# Reshaping a minibinder against L-rhamnose 1-epimerase

A helical tyrosine sits in the middle of this site on L-rhamnose 1-epimerase from Pseudoruegeria sp. SK021, between a hydrophobic pocket and a largely acidic rim. The starting design, a 90-residue minibinder, threaded its N-terminus past that ring. All structures and binding changes here were computed by prediction, and none was measured.

Target sequence: MMRYGMIIGLHADKIDEYKALHAKVWPDVLAAISRNGVRNFTIFLREPENLLFGVFDYDGDDYAEAARRIDADPVTQQWYKVTEPCQKPLPSRSDGEWWSFMENVFHLD

Starting binder: MPRFGALVRAMFRVVRRLARALLRGRLPLTPRELIRAILREIRRKWPGHPMARHFVRSDGRIMRRIARSPEGRTARSLARALLRKYRVDD

The two are predicted to dock like this:
């Protein structure tokens, strides 16, 4: 099982909107993520720095294809259209990133 | 919520670029050499990146399995199979 941690900024004037969206994530978005093997997905918000931290597990054998399928779903595309304007990518992001992925430096089961 | 496929799409473009170059006769490589070239380019573009490391490990295994199958035993057939698998949906 693979585990990813990622970080992105959040525009200060979008905090309430972002929290409201994630208090009731659209059911079809949840289904698309879950059926493609994403597990234990949690997002933390740190104010006043306005940073979002996410962690999830992947329970499968082909993450790149799972990620492609999640993004190809029209419902997740619509979800990104409402969530991405709230988010503020880090200036240090790698080429091709929106959220920046972090090195896993410690894990205990 | 992250766009799960953002970096993945960028890595797929690397796979596709090298596969196409081989099919156009610009990369006279064996199947093993094509896979090695793809994975080296991904490591070069995202050095130390955890998702790229996972892709190199996991998708490297997948590509080698394809190369051992009838669908991918030649460099040209492998390149075609990689284009079918590593689609970029825009």
């Amino acid at each position: 099982m693979m585990r990813y941690g990622m970080i992105i900024g959040l525009h200060a004037d979008k905090i309430d909107e972002y929290k409201a969206l994630h208090a009731k994530v659209w059911p079809d978005v949840l289904a698309a993520i879950s059926r493609n093997g994403v597990r234990n997905f949690t997002i933390f918000l740190r104010e006043p720095e306005n940073l979002l931290f996410g962690v999830f597990d992947y329970d499968g054998d082909d993450y790149a294809e799972a990620a492609r399928r999640i993004d190809a779903d029209p419902v997740t595309q619509q979800w990104y259209k409402v969530t991405e304007p709230c988010q503020k990518p880090l200036p240090s992001r790698s080429d091709g990133e929106w959220w920046s992925f972090m090195e896993n430096v410690f894990h205990l089961d | 919520m992250p766009r799960f496929g953002a970096l993945v799409r960028a890595m797929f473009r690397v796979v596709r670029r090298l596969a196409r170059a081989l099919l156009r006769g610009r990369l006279p490589l064996t199947p093993r050499e094509l896979i090695r070239a793809i994975l080296r380019e991904i490591r070069r573009k995202w050095p130390g990146h955890p998702m790229a490391r996972h892709f190199v490990r996991s998708d490297g295994r997948i590509m080698r399995r394809i190369a051992r199958s009838p669908e991918g035993r030649t460099a040209r057939s492998l390149a075609r199979a990689l284009l079918r698998k590593y689609r970029v949906d825009d």

## R3->H and R87->E

Binder R3 made a salt bridge with target E84, hydrogen-bonded to Q77 and lay against Y80, while binder R87 sat against target R68. The double mutant was predicted to associate less readily than the starting design. H3 reached target Y80, E84 and W98 but lacked the salt bridge and the Q77 bond, and E87 only grazed R68. The lost arginine contacts may explain the drop, though neither replacement was isolated.

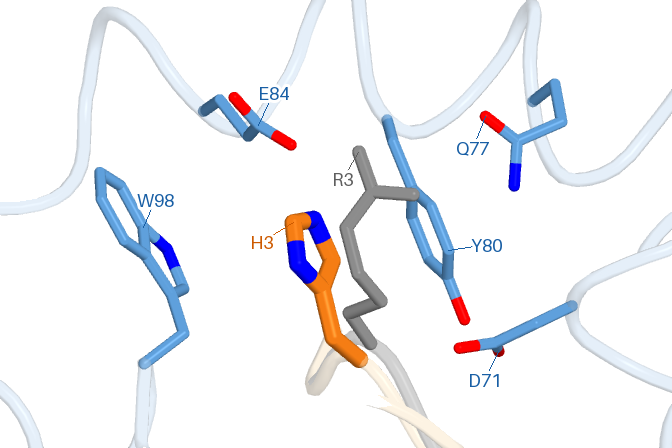
R3->H near target Q77, Y80, E84 and W98, with the old side chain gray, the new one orange and target residues blue. In every panel, a dashed line is a polar contact in that particular model; the text counts only contacts that most of the models share.

## G5->M

Binder G5 made a backbone hydrogen bond to target D71. Predicted binding strength for G5->M was lower than for the running best. Methionine kept that bond and met target A67 and R68, but binder M1 and F4 lost backbone bonds to Q87 and Y80, suggesting that the side chain displaced the N-terminal loop.

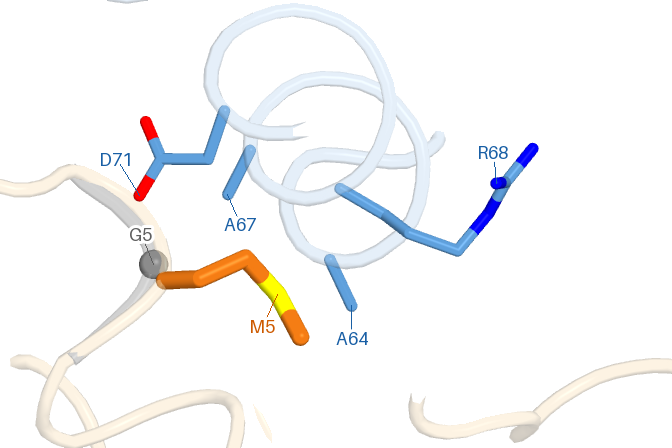
G5->M beside target A67, R68 and D71.

## M1->I, F4->A and F12->H

Binder M1 lay among target V25, I33, F41 and W79. Binder F4 filled the pocket lined by I33, V38, F41, F56, A67 and I70, and binder F12 covered A64 and R68. With all three replaced, the design became a far weaker binder in the model. The pose shifted: I1 moved into the pocket vacated by F4, and H12 found no lasting partner. Lost hydrophobic burial was the likely cost.

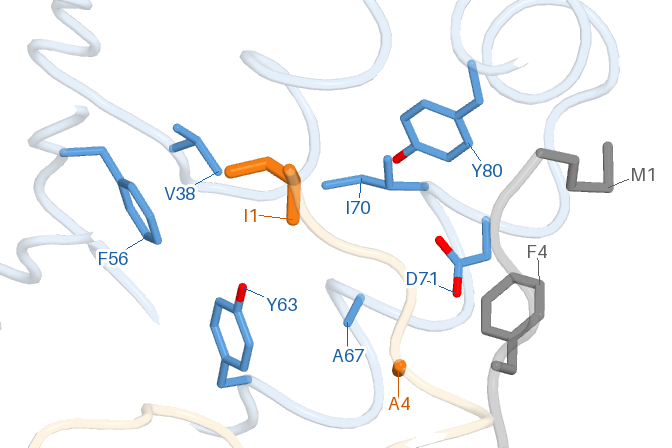
M1->I and F4->A among target V38, F56, I70 and Y80, with the old binder laid onto the new pose.

## F4->Y

Here only binder F4, the ring in the hydrophobic pocket, changed. With F4->Y in place, predicted binding fell sharply. The tyrosine stayed in the pocket but lost target F41 and the backbone bond to Y80. A hydroxyl is costly to bury without a partner, and it probably forced the ring to reseat.

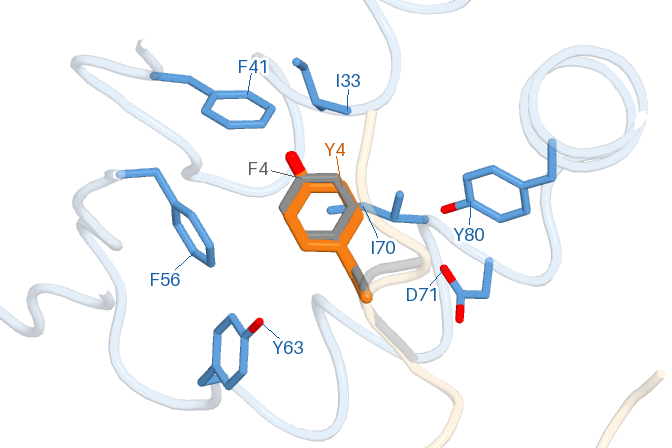
F4->Y among target I33, F41, F56 and I70.

## K85->Q

Binder K85, on the fourth helix, formed a salt bridge with target D62. The mutant was predicted to associate far less readily than the running best. Glutamine held no stable contact, and binder L7, V8 and F55 also lost interactions, so the charge pair may have helped position the helical body.

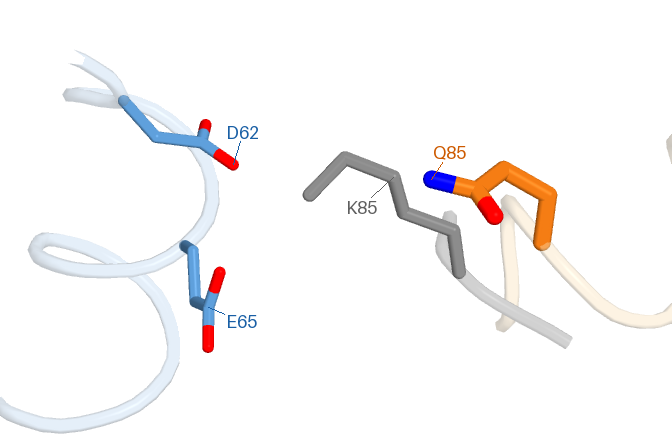
K85->Q near target D62 and E65.

## F4->Y and V8->L

Binder F4 occupied the pocket, and V8, on the first helix, rested against target A64 and A67. Computed binding strength was lower than for the running best. The tyrosine lost target I33, V38 and F41, and leucine touched only A64, again suggesting a poorly seated ring. The contacts did not explain why the drop was milder than with F4->Y alone.

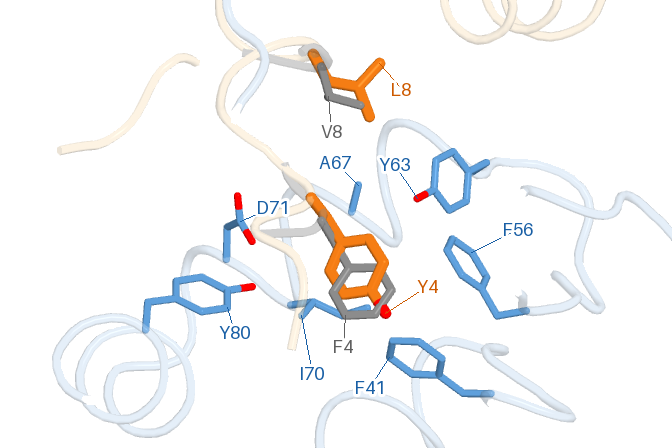
F4->Y and V8->L near target F41, F56, A67 and I70.

## H49->N and D89->F

Binder H49, in a loop, hydrogen-bonded to target E97 and touched F101, while binder D89 paired with R68. Once both replacements were introduced, the design became a tighter predicted binder and the new running best. N49 kept the E97 bond, F89 lay across target R68 and D71, and binder H54 gained a bond to target Y4. The smaller asparagine may have let its neighbors settle, but this mutant alone could not assign credit.

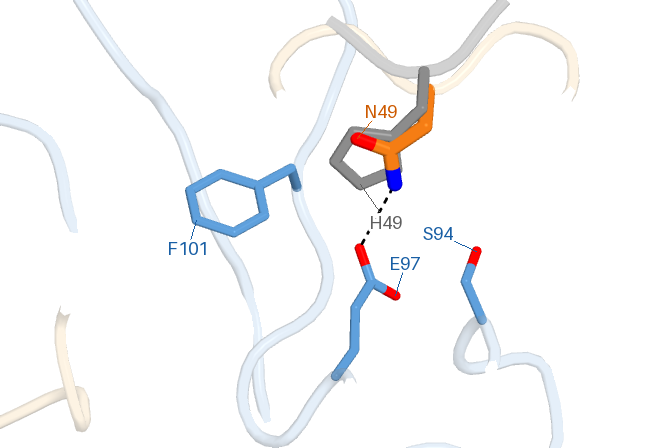
H49->N beside target S94, E97 and F101.

## F89->D

Binder F89, lying on target R68 and D71, reverted to aspartate. Predicted binding stayed about level, and F89 was retained. The salt bridge to R68 returned, apparently a fair exchange for the ring's packing. Since this mutant differed from the start only by H49->N, that replacement probably supplied the preceding gain.

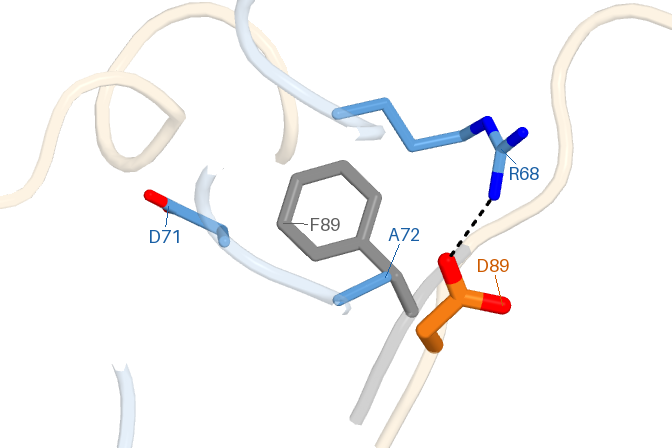
F89->D beside target R68, D71 and A72.

## P2->M

Binder P2 nestled against target M6, F41 and W99. The mutant was expected to associate about as readily as the running best, and proline stayed. Methionine exchanged F41 for target F56 and F101 and added a backbone bond to Y80, gains perhaps offset by the loss of proline's rigidity.

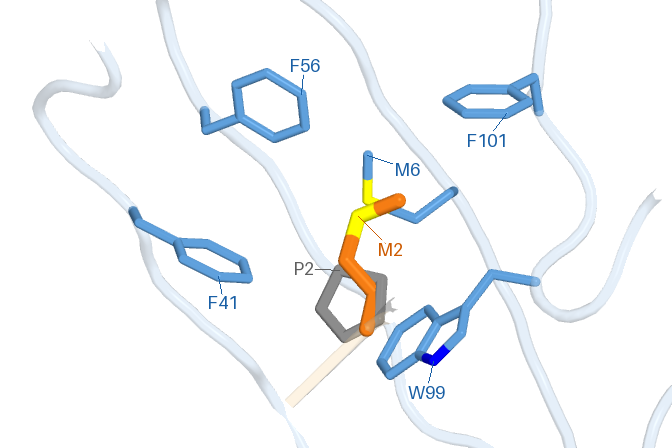
P2->M among target M6, F41, F56, W99 and F101.

## A6->E and L7->M

On the binder's first helix, A6 skimmed target D71, G96 and W98, and L7 leaned on E97 and F101. Modelled binding strength was lower than for the running best. Glutamate landed near target E84, and methionine kept only F101. Charge repulsion was a plausible cause, though reduced packing may have contributed.

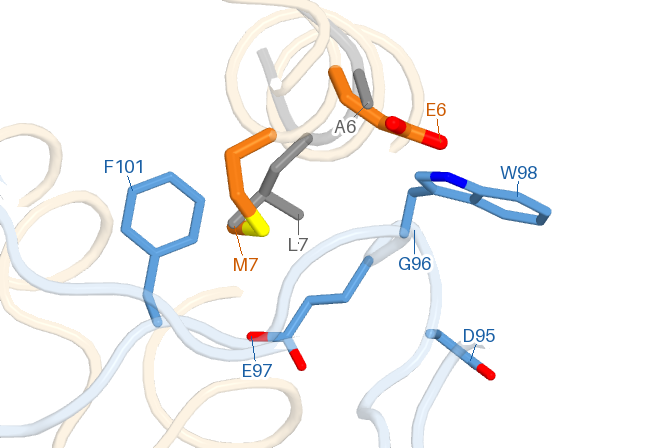
L7->M and A6->E near target G96, E97, W98 and F101.

## G5->L

Binder G5 still met target D71 through its backbone. Given leucine there, the design became a weaker binder in the prediction. Like methionine, leucine touched target A67, R68 and D71, and this time binder V8 lost A67. Both results suggested that bulk here disturbed neighboring contacts.

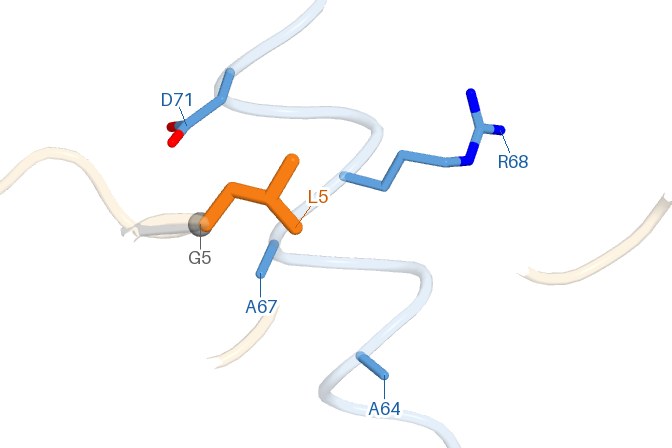
G5->L beside target A67, R68 and D71.

## P2->V, P50->V and D59->V

Binder P2 touched target M6, F41 and W99. On the binder's third helix, P50 lay along target F101, M102 and E103, and D59 faced D62. With the three valines in place, computed binding fell steeply. V2 and V50 kept the prolines' partners, while V59 merely brushed target A64. These contacts explained little; the prolines may have been holding the backbone in shape.

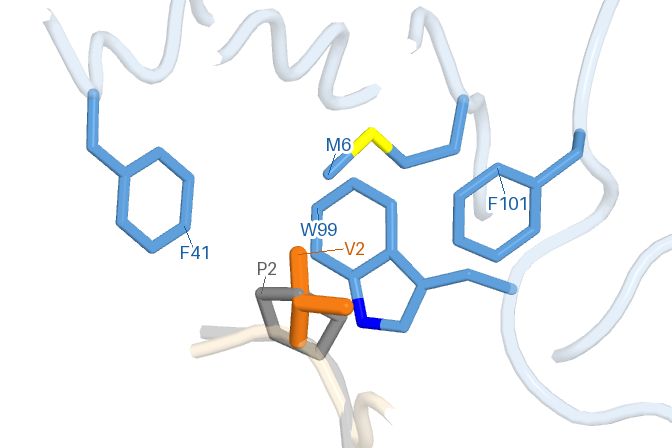
P2->V among target M6, F41, W99 and F101.

## L7->F and N49->F

Binder L7 rested on target E97 and F101, and binder N49 hydrogen-bonded to E97. The mutant was predicted to associate much less readily than the running best. Both rings touched E97, and F49 also reached target S94, but the hydrogen bond and position 7's contact with F101 were gone. Two aromatics probably crowded this polar loop.

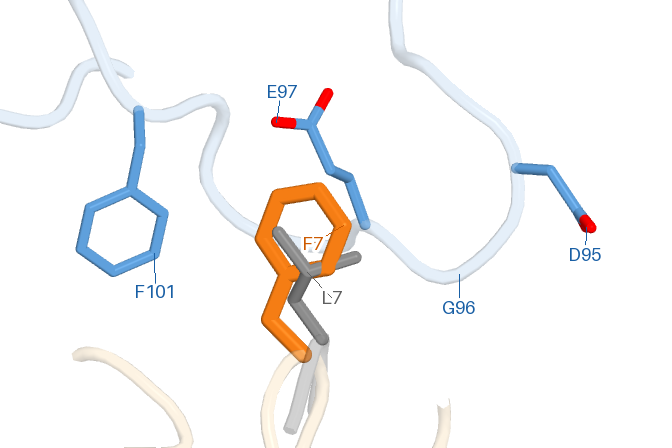
L7->F near target D95, G96, E97 and F101.

## R3->D, I62->L and R87->E

Binder R3 paired with target E84, binder I62 grazed target D62, and binder R87 lay near R68. Predicted binding strength was far lower than for the running best. D3 sat close to target D71 and E84, while L62 and E87 made little or no contact. Charge reversal at position 3 was the likeliest culprit, although it was not isolated.

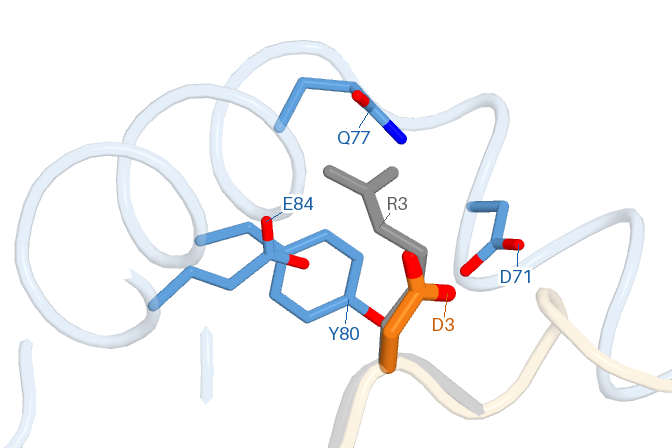
R3->D near target D71, Q77, Y80 and E84.

## R3->N, F12->H and F89->H

Binder R3 engaged target Q77, Y80 and E84, while binder F12 and F89 both touched R68. After these replacements the design became a much weaker predicted binder. N3 kept only Y80, H89 kept only R68, and H12 disengaged. The missing salt bridge and the reduced packing could both have mattered.

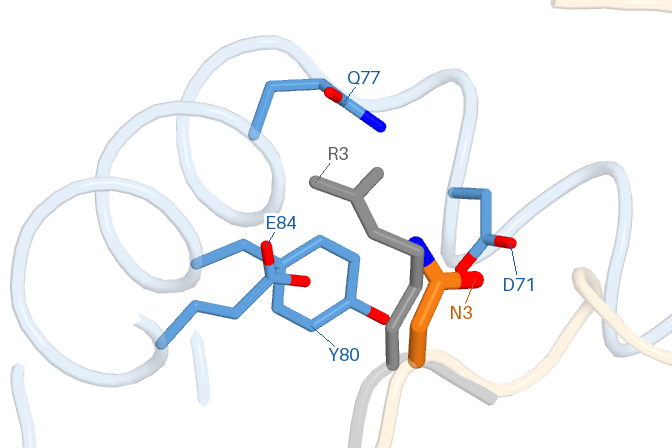
R3->N near target D71, Q77, Y80 and E84.

## V8->W

Binder V8 fitted against target A64 and A67. With V8->W in place, modelled binding fell. Tryptophan reached target Y63 but left A67, and binder F12 and F55 lost R68 and A64, respectively. The indole was probably too large for this close approach between helices.

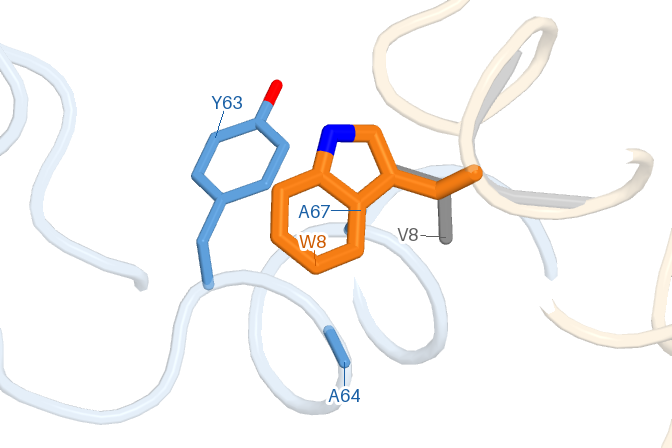
V8->W beside target Y63, A64 and A67.

## R3->G and F4->D

Binder R3 bridged to target E84, and binder F4 filled the pocket. The mutant was expected to associate less readily than the running best. Glycine offered only a backbone bond to target Y80, and aspartate turned toward W98 and W99, presumably because its charge was hard to bury. Binder M1 also lost its backbone bonds to target Y18, H22 and Q87.

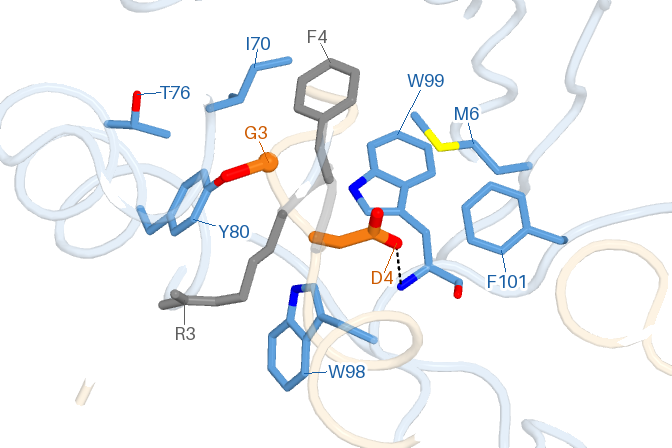
F4->D and R3->G near target I70, Y80, W98 and W99.

## R87->P

Binder R87, in the C-terminal loop, held its positive charge near target R68. Once R87->P was introduced, the design became a tighter binder in the model and was carried forward. Proline rested against R68, probably replacing repulsion with packing and perhaps stiffening the tail. Glutamate had also removed the positive charge, but it had scarcely reached R68 and had always come with the loss of binder R3.

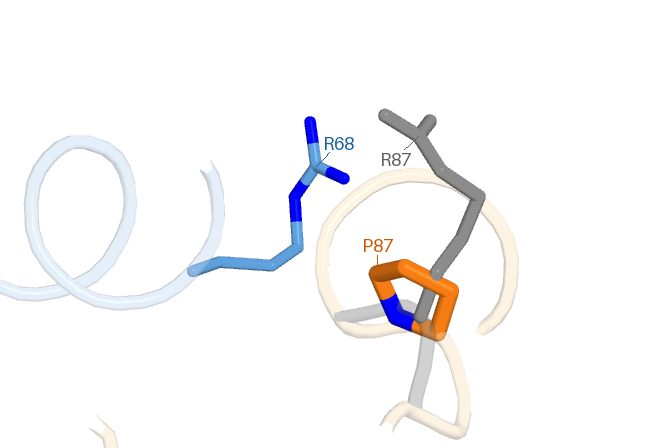
R87->P beside target R68.

## L27->R, S58->N and D59->Q

Binder L27, in a loop, had no regular target partner. On the third helix, S58 skimmed target D61, and D59 faced the like-charged D62. With these replacements in place, predicted binding rose, and all were kept. N58 hydrogen-bonded to the D61 backbone, Q59 bonded to D62 and touched A64, and R27 stayed out of contact. Neutral amides plausibly suited this acidic patch, though no replacement was tested alone.

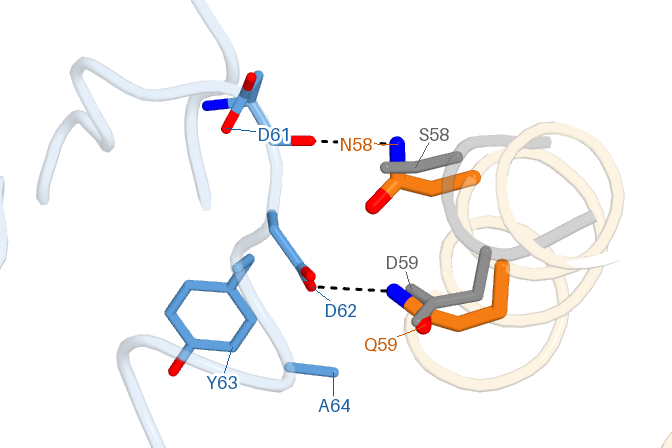
D59->Q and S58->N beside target D61, D62, Y63 and A64.

## The final design

The best design overall carried L27->R, H49->N, S58->N, D59->Q, R87->P and D89->F. It was predicted to bind far better than the start, with a confidently modelled interface.

Final binder: MPRFGALVRAMFRVVRRLARALLRGRRPLTPRELIRAILREIRRKWPGNPMARHFVRNQGRIMRRIARSPEGRTARSLARALLRKYPVFD

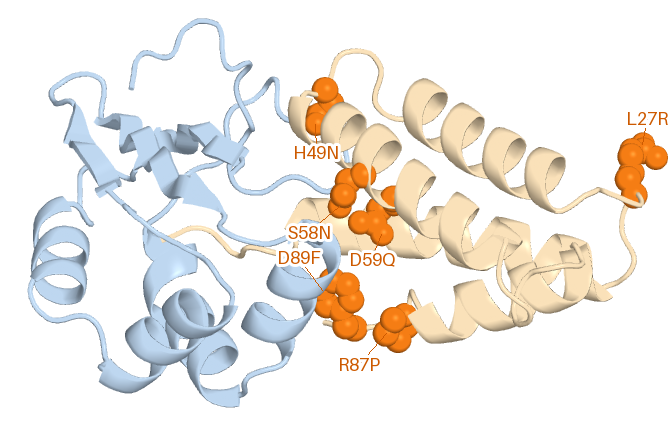
The whole final complex, with the target pale blue, the binder pale orange and side chains that differ from the start as orange spheres.

## What this target wants from a binder

The predictions favored an N-terminal loop seated in the hydrophobic pocket: binder M1 buried with its backbone hydrogen-bonded, proline or methionine at 2, arginine at 3 facing target E84, phenylalanine at 4 and glycine at 5. Behind it they favored a compact V8 and the retention of L7, F12 and P50, although those three, like M1 and R3, changed only in combinations.

Around the rim, the predictions favored a small polar residue at binder position 49 for target E97, amides at 58 and 59 for target D61 and D62, and lysine at 85 for D62. Beside target R68, proline suited position 87, while 89 accepted either phenylalanine or aspartate. They disfavored a hydroxyl or charge at binder position 4, bulk at 5 or 8, paired aromatics at 7 and 49, and like charges facing target D62, R68, D71 or E84.